# A nanobody interface with a bacterial effector-binding domain

The starting design was a 120-residue nanobody (VHH) set against a bacterial transcription activator effector binding domain-containing protein from Gammaproteobacteria. All structures and binding effects described here were computed rather than measured, and may be mistaken.

Target sequence: MELKTTHVGKVLTIERYLSIPEVGPESIVCCAKAYDTAKSLGLSIEGPWHFISFGIPRDTKTQFQVKFCLPVSGTSNELQSQDIKFEFLGPFYCASRNFQGNLNQLFELGYKPLVEEINNLNSTYTGESREVYHAWEGPESESNIVEIQFGLFRE

Starting nanobody: EVQLVESGGGLVQAGGSLRLSCAASGFTLSGLLATWYRQAPGKEREWVAAILWDGGLDYADSVKGRFTISRDNSKNTVYLQMNSLKPEDTAVYYCNVQPAGFGNGGLDYWGQGTQVTVSS

Modelled complex:
């Protein structure tokens, strides 16, 4: 676990309200849209995908806020889509853990150890969490590198 | 070589009980989202119950209080205990699992289904 403040900066963002099972399929659609938009506007892609969520529920039906964010740079034009927008991701204080491997193991080897370490800190969650896809070769690849970040209040 | 195998279906009288099993091989069920669905002839597939990555439980209103989903990590198996069965519970029951991670792309794994028939 690493405690840090991240500074992502300018991103293309697509926001959705989804239940847990809906996020995976929708991420494909949203990532394609954001990537195509970056390409059509001549933007440079500056970093990995950031999937940002707020208030993940403990059920499969409740919808929650999810943002699919692509870091970009370049001259911005006003977007004509109400579906995609530019956003600036400012400082984010978080507890972080990198995971390498098949997504089937992401919870047990990524999320669970991170939550256990955070609980030992007597810290309070903000409710924002992020998955940062540093390396991606498909959900079953052993070569994926996913960083999990849980937002914390500074104490 | 990932497989899910359902078992435990059969014919039972109304008011009876069955326990369905979904055994996994080639991967570990611990930390996955596991879901039971059912499909009656001529109807769309219906969501029934789920156990979340962290063990949280969720049920359809039609089965709440009668069905219990559980997971035994030592046996790499998800169960559906079905009590107080009614004729309208008659269906093929399917097990589905998904990994955590929002980049999973809708990756899931399905079992072949097991028939449950509830006679009046």
């Amino acid at each position: 676990m690493e405690l840090k403040t991240t500074h992502v900066g300018k991103v293309l963002t697509i926001e959705r309200y989804l239940s847990i099972p809906e996020v995976g399929p929708e991420s494909i659609v949203c990532c394609a849209k954001a990537y195509d938009t970056a390409k059509s506007l001549g933007l440079s892609i500056e970093g990995p995908w950031h999937f940002i969520s707020f208030g993940i529920p403990r059920d499969t039906k409740t919808q929650f806020q999810v943002k699919f964010c692509l870091p970009v740079s370049g001259t911005s034009n006003e977007l004509q889509s109400q579906d995609i927008k530019f956003e600036f991701l400012g400082p984010f204080y978080c507890a972080s853990r990198n995971f390498q491997g098949n997504l089937n193991q992401l919870f047990e080897l990524g999320y669970k150890p991170l939550v256990e370490e955070i609980n030992n800190l007597n810290s309070t969650y903000t409710g924002e969490s992020r998955e940062v896809y540093h390396a991606w070769e498909g959900p079953e690849s052993e070569s994926n590198i996913v960083e999990i970040q849980f937002g914390l209040f500074r104490e | 070589e990932v497989q899910l195998v359902e078992s435990g279906g059969g014919l039972v009288q109304a008011g009876g009980s069955l326990r369905l099993s979904c055994a996994a091989s080639g991967f570990t069920l611990s930390g996955l989202l596991a879901t039971w669905y059912r499909q009656a002839p001529g109807k769309e597939r219906e969501w029934v119950a789920a156990i979340l990555w962290d063990g949280g439980l969720d049920y359809a209103d039609s089965v709440k209080g009668r069905f219990t989903i559980s997971r035994d990590n030592s046996k790499n198996t998800v169960y559906l205990q079905m009590n107080s069965l009614k004729p309208e519970d008659t269906a093929v029951y399917y097990c589905n699992v998904q990994p955590a991670g929002f980049g999973n792309g809708g990756l899931d794994y399905w079992g072949q289904g097991t028939q449950v028939t509830v006679s009046s």

Residues are numbered sequentially along each chain, not by an antibody scheme, and mutations always refer to the binder. In the starting model, CDR3 reached a pocket lined by the target's V23, F51, S53 and E131. CDR2 lay along the target loop from R58 to K61 and against target F107, while CDR1 met target N104 and E108.

## CDR2 and the surrounding contacts

The first design carried F27E/D54E/D58S/Y109T. Binder D54 and D58 had formed salt bridges with target R58 and K61, respectively, while Y109 had hydrogen-bonded to target N104 and E140, and F27 had grazed target N104. Predicted affinity was far lower, and no reliable binding mode emerged. Disturbing several polar anchors at once may explain this.

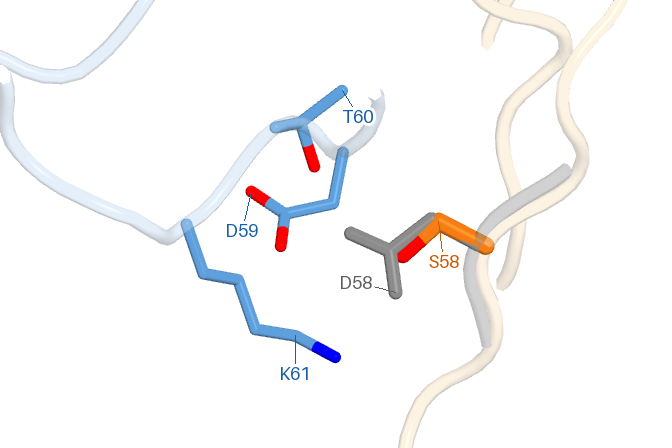
D58S overlaid on the earlier pose, with the old side chain gray, the new one orange and target D59, T60 and K61 blue. Throughout, dashed lines are the polar contacts of just the one model drawn; the text counts only contacts that most of the models share.

W53V changed a tryptophan that had rested against target I20 and F107. It was expected to hurt severely, and the nanobody could no longer be placed with confidence. Valine is probably too small to cover this hydrophobic patch.

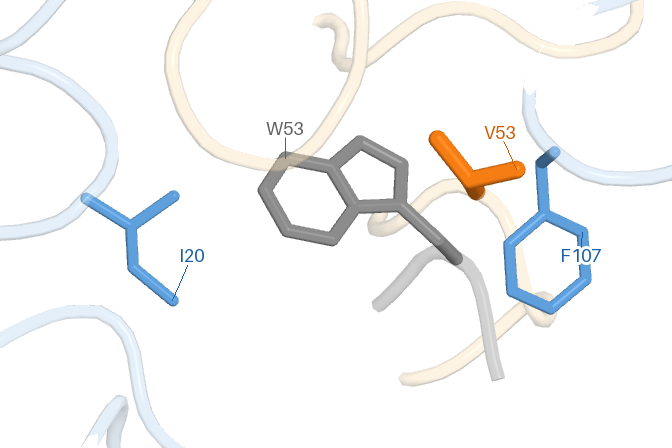
W53V beside target I20 and F107.

In G31S/L33Y/Y59W/G103S, binder G31 and L33 had been marginal contacts, whereas Y59 and G103 had made backbone hydrogen bonds to target K61 and Y133, respectively. The design scored far below the start in prediction, with its placement uncertain. Every substitution added bulk, so crowding is plausible.

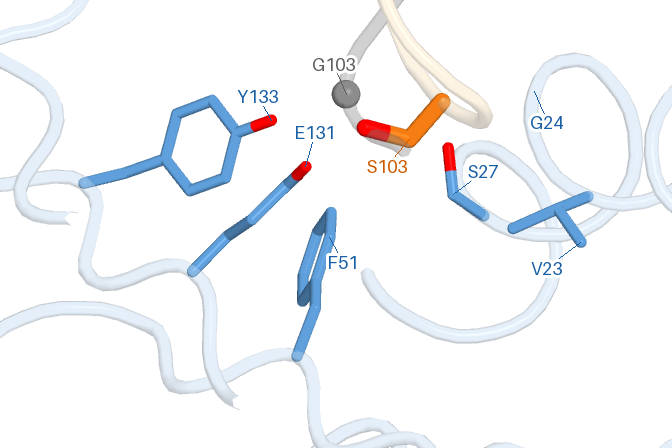
G103S overlaid on the earlier pose, near target V23, G24, S27, F51, E131 and Y133.

G56A added a methyl group where the binder had only brushed target R58. Predicted affinity was higher, and this design became the current lead. The alanine packed against R58, probably making use of the nonpolar stretch of the arginine side chain.

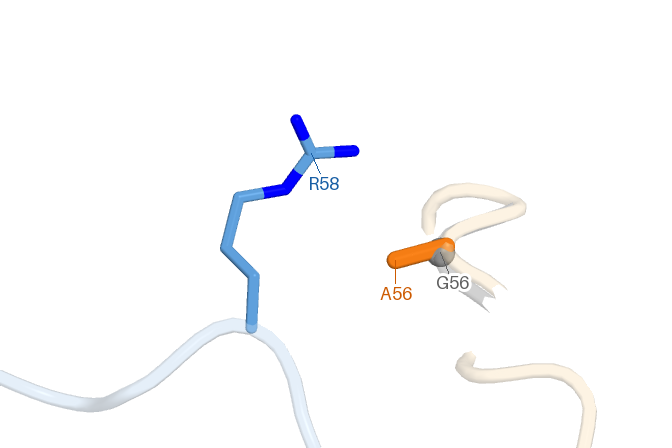
G56A next to target R58.

## CDR3 in and around the pocket

G31H/D54G/F102L/L107T followed. Binder F102 had filled the pocket and L107 had lain against target P139 and E140. The G31 backbone had bonded to target E108, and D54 had paired with target R58. The set was predicted to destabilize the complex greatly, leaving no dependable pose. A less completely filled pocket and a lost salt bridge are both possible causes.

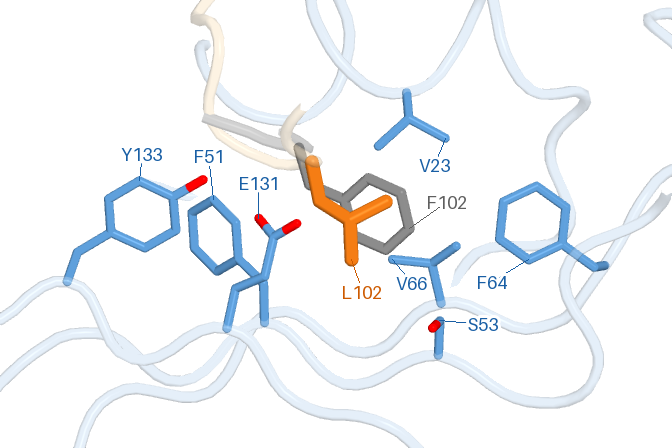
F102L among target V23, F51, S53, F64, V66, E131 and Y133.

G101S altered a glycine in faint contact with target L106, E131 and Y133. Predicted affinity fell below that of the current lead. The serine packed against target L103, but binder F102 lost its backbone bond to target Y133, and binder S30 its packing on target E108. A side chain here may shift the loop in the pocket.

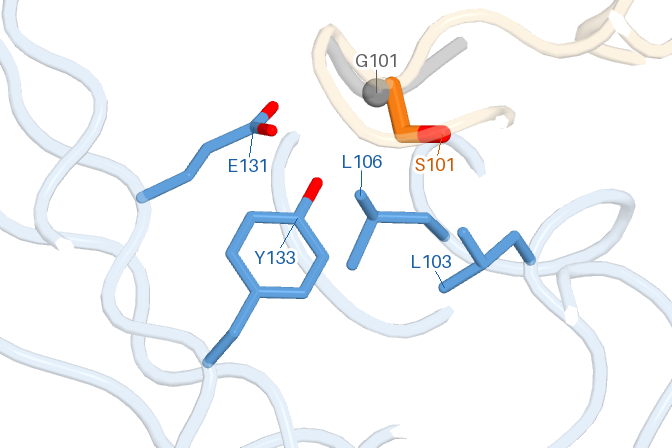
G101S with target L103, L106, E131 and Y133.

Another design combined L32Q/L52Y/D54T/G105F. Binder L32 had contacted target N104, L52 the target loop from R58 to T60, and D54 target R58 and F107, while G105 had skimmed the target helix around G24 to I28. These mutations were expected to hurt badly, and no trustworthy complex was obtained. The added rings may not fit, although their effect cannot be separated from the other changes.

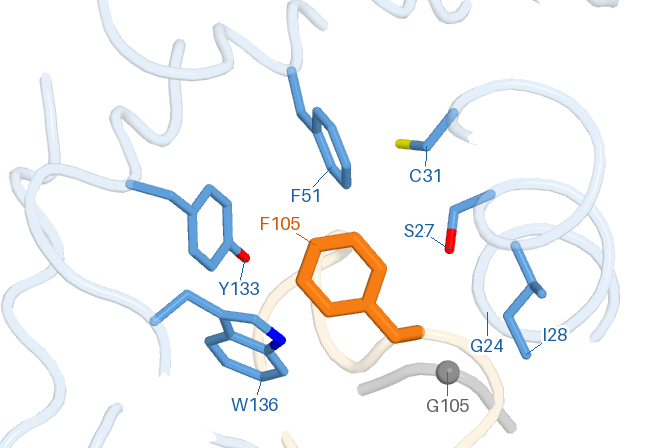
G105F amid target G24, S27, I28, C31, F51, Y133 and W136.

G106I placed a branched side chain where glycine had lightly touched target G24 and P25. The design scored far below the current lead in prediction. Isoleucine reached target I28, but packing was lost between binder F102 and target S53, binder A56 and target R58, and binder S30 and target E108. One local gain apparently unsettled the wider interface.

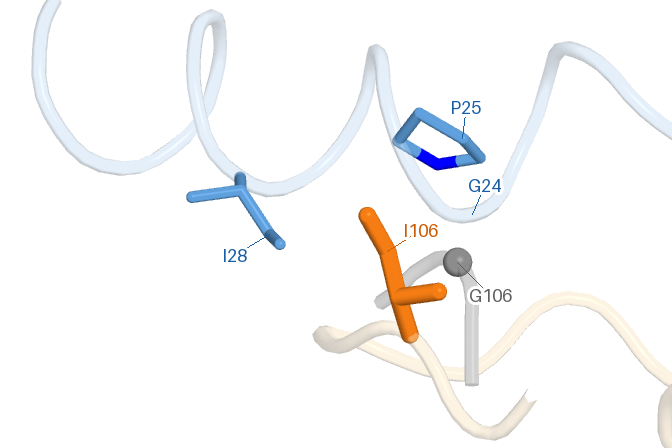
G106I near target G24, P25 and I28.

L32N/A56N/N104A/G106A changed the residues packed against target N104 and R58, together with two CDR3 residues at the fringe of contact. Predicted affinity dropped sharply. Binder N32 and N56 bonded to the backbones of target N104 and R58, respectively, while the alanines made little contact. Binder F102 again left target S53, and binder Y109 lost its bond to target N104, suggesting that the new bonds came with a poorer overall fit.

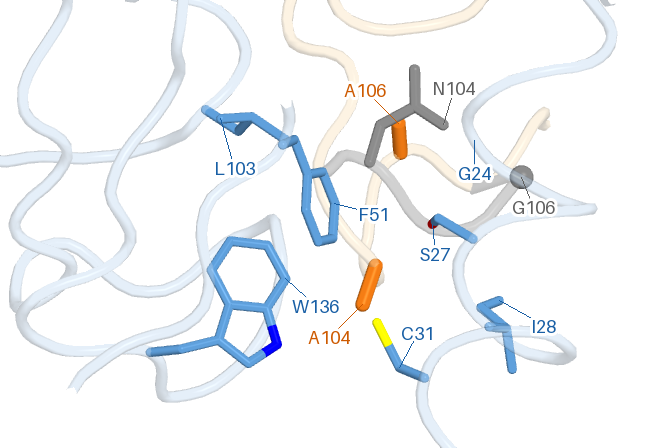
N104A and G106A with target G24, S27, I28, C31, F51, L103 and W136, the old binder overlaid on the new pose.

## The pocket floor and the R58 loop

D54W/A56D/F102R/L107F altered both CDR2 and CDR3. Binder D54 had held the salt bridge to target R58, with A56 packed alongside, while F102 had occupied the pocket and L107 had covered target P139 and E140. The combination was predicted to stabilize the complex, and it became the current lead, with all four mutations carried forward.

Binder R102 kept the backbone bonds and much of the packing of the phenylalanine. It added a salt bridge to target E131 and hydrogen bonds to target S53, Y111, S129 and the F51 backbone, so the pocket offered polar partners that a phenyl ring could not use. Binder D56 took over the pairing with target R58, W54 spread across target F107, K112 and V115, and binder F107 kept the leucine's contacts. Each change is chemically reasonable, but none can be credited alone.

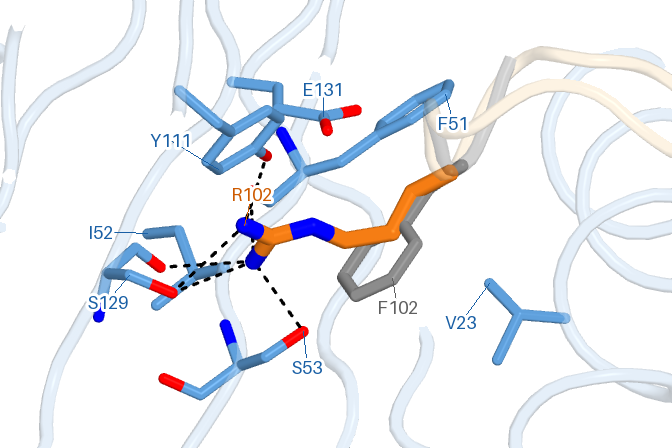
F102R among target V23, F51, I52, S53, Y111, S129 and E131.

P99N replaced a proline lying against target L103. It was expected to hurt considerably. Asparagine kept that contact, but binder R102 lost its bonds to target S129, and binder S30 its packing on target E108. The rigid proline probably helps position CDR3.

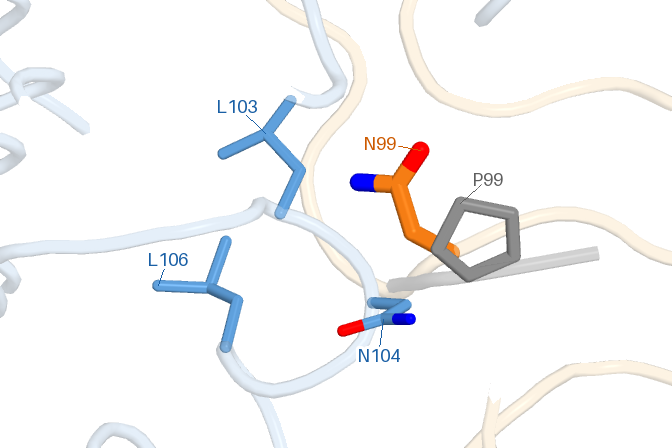
P99N beside target L103, N104 and L106.

D56F exchanged the aspartate paired with target R58 for an aromatic ring. Predicted affinity was much lower. Phenylalanine packed on R58 but could not form the salt bridge. The pairing of binder D58 with target K61 also disappeared, as did the backbone bond from binder R102 to target Y133. Packing alone seems a poor substitute for charge here.

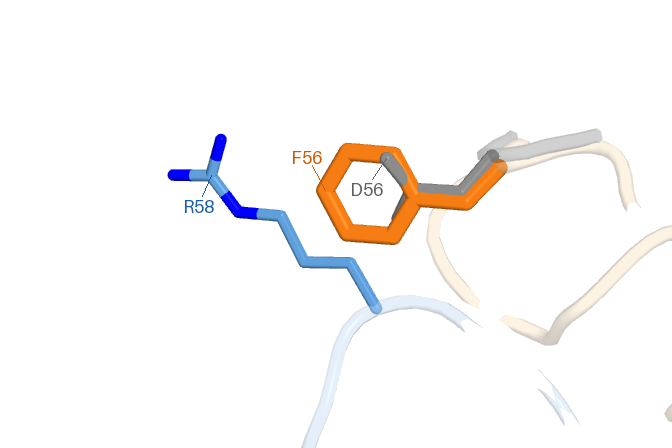
D56F against target R58.

G31R/L33A/L52G/R102N changed two peripheral residues, the leucine on the target's R58 loop, and the arginine in the pocket. The design scored far below the current lead in prediction and had no settled binding mode. Asparagine is uncharged and probably too short to reach the arginine's partners, though removing the L52 side chain could matter as much.

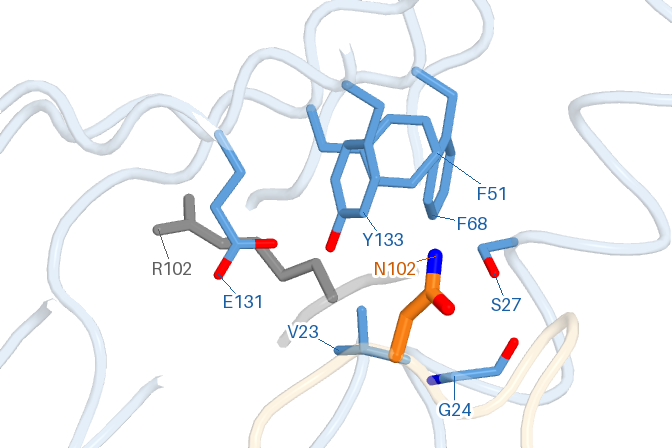
R102N overlaid on the earlier pose, with target V23, G24, S27, F51, F68, E131 and Y133.

## The pocket rim and CDR1

G105E introduced an acid where glycine had lain loosely along the target helix around G24 to I28. It was predicted to destabilize the complex strongly. The glutamate packed on target W136, while binder R102 lost its packing on target S53 and its bond to target Y111. As may have happened with phenylalanine here, a large side chain seems to disturb the seating of the loop.

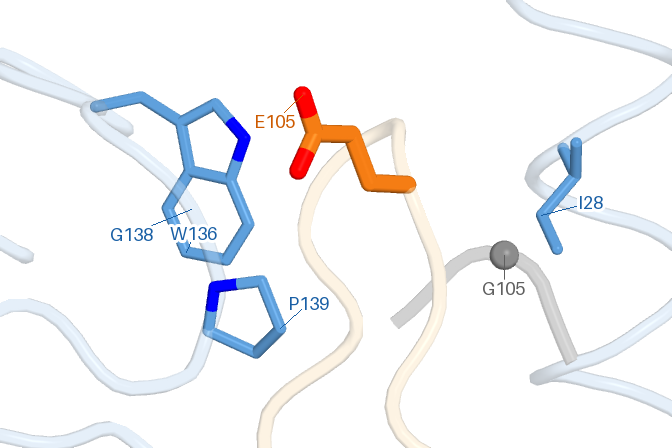
G105E near target I28, W136, G138 and P139, the old binder overlaid on the new pose.

In T28S/G31E/P99N/G101A, binder T28 had made no lasting contact, G31 and G101 only faint ones, and P99 had touched target L103. Predicted affinity was far lower. Binder E31 packed against target F107 and E108, A101 met target L103, and N99 bonded to target N104, but binder S30 lost its hold on E108. Adjacent acids may have repelled each other, and P99N had already been unfavorable alone.

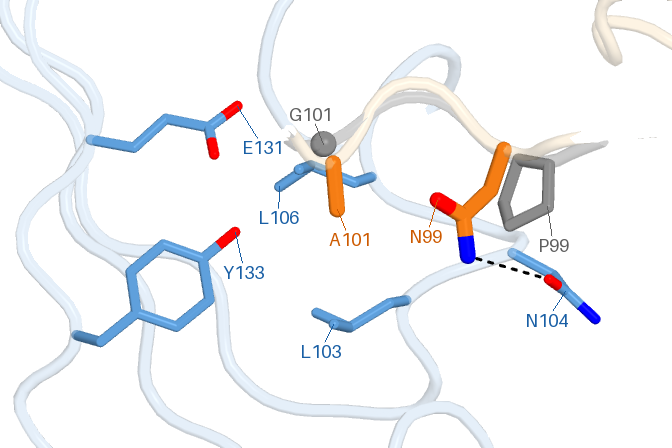
P99N and G101A with target L103, N104, L106, E131 and Y133.

G31Y/W54D/R102F/G106A changed two lightly contacting glycines and reverted both the tryptophan on target F107, K112 and V115 and the arginine paired with target E131. The design was expected to hurt binding substantially. Binder Y31 reached target F107, E108 and K112, A106 met target P139, and D54 paired with target R58 again. However, the arginine's polar network and the bond from binder S30 to target E108 were gone. This is consistent with a benefit from W54 and R102, but the glycine substitutions could also be responsible.

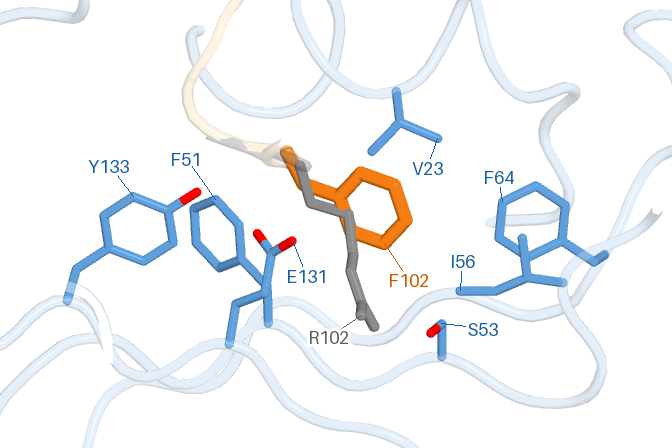
R102F among target V23, F51, S53, I56, F64, E131 and Y133.

## What the target favors in a binder

The best design overall carried D54W/G56D/F102R/L107F relative to the start. Its predicted affinity was higher, and its interface was modelled with confidence.

Final nanobody: EVQLVESGGGLVQAGGSLRLSCAASGFTLSGLLATWYRQAPGKEREWVAAILWWGDLDYADSVKGRFTISRDNSKNTVYLQMNSLKPEDTAVYYCNVQPAGRGNGGFDYWGQGTQVTVSS

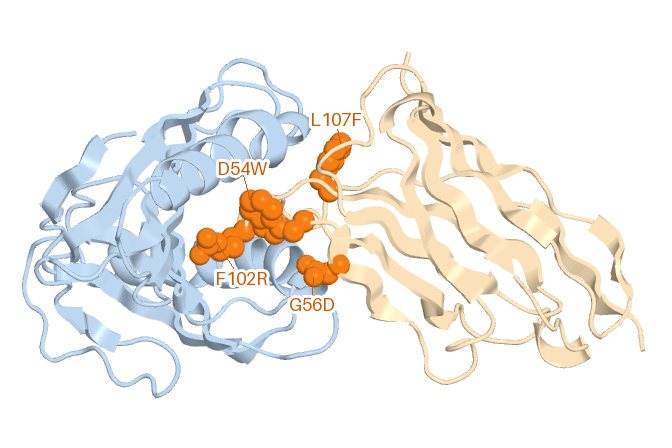
The final complex, with the target pale blue, the binder pale orange and side chains that differ from the start shown as orange spheres.

The predictions favor a long, positively charged side chain at binder position 102, able to pass target V23 and F51 and engage E131, S53, Y111 and S129. They favor large aromatics at binder 53 and 54 over the patch around target F107, and aspartates at binder 56 and 58 opposite target R58 and K61. The best model also placed a hydrophobic ring at binder 107 against target P139, and kept binder L52 on the R58 loop, S30 bonded to target E108, and Y109 bonded to target N104 and E140. Single mutations support W53 and D56 directly, whereas the evidence for W54, R102 and binder F107 comes from combinations.

The predictions disfavor shrinking binder W53, trading the charge of D56 for bulk, replacing P99, or adding side chains at the CDR3 glycines 101, 105 and 106. Substitutions at binder G31 and G103 appeared only in unfavorable combinations, so the case against them is weaker. New contacts at the rim repeatedly came at the expense of those in the pocket, and the models favor keeping CDR3 well seated there.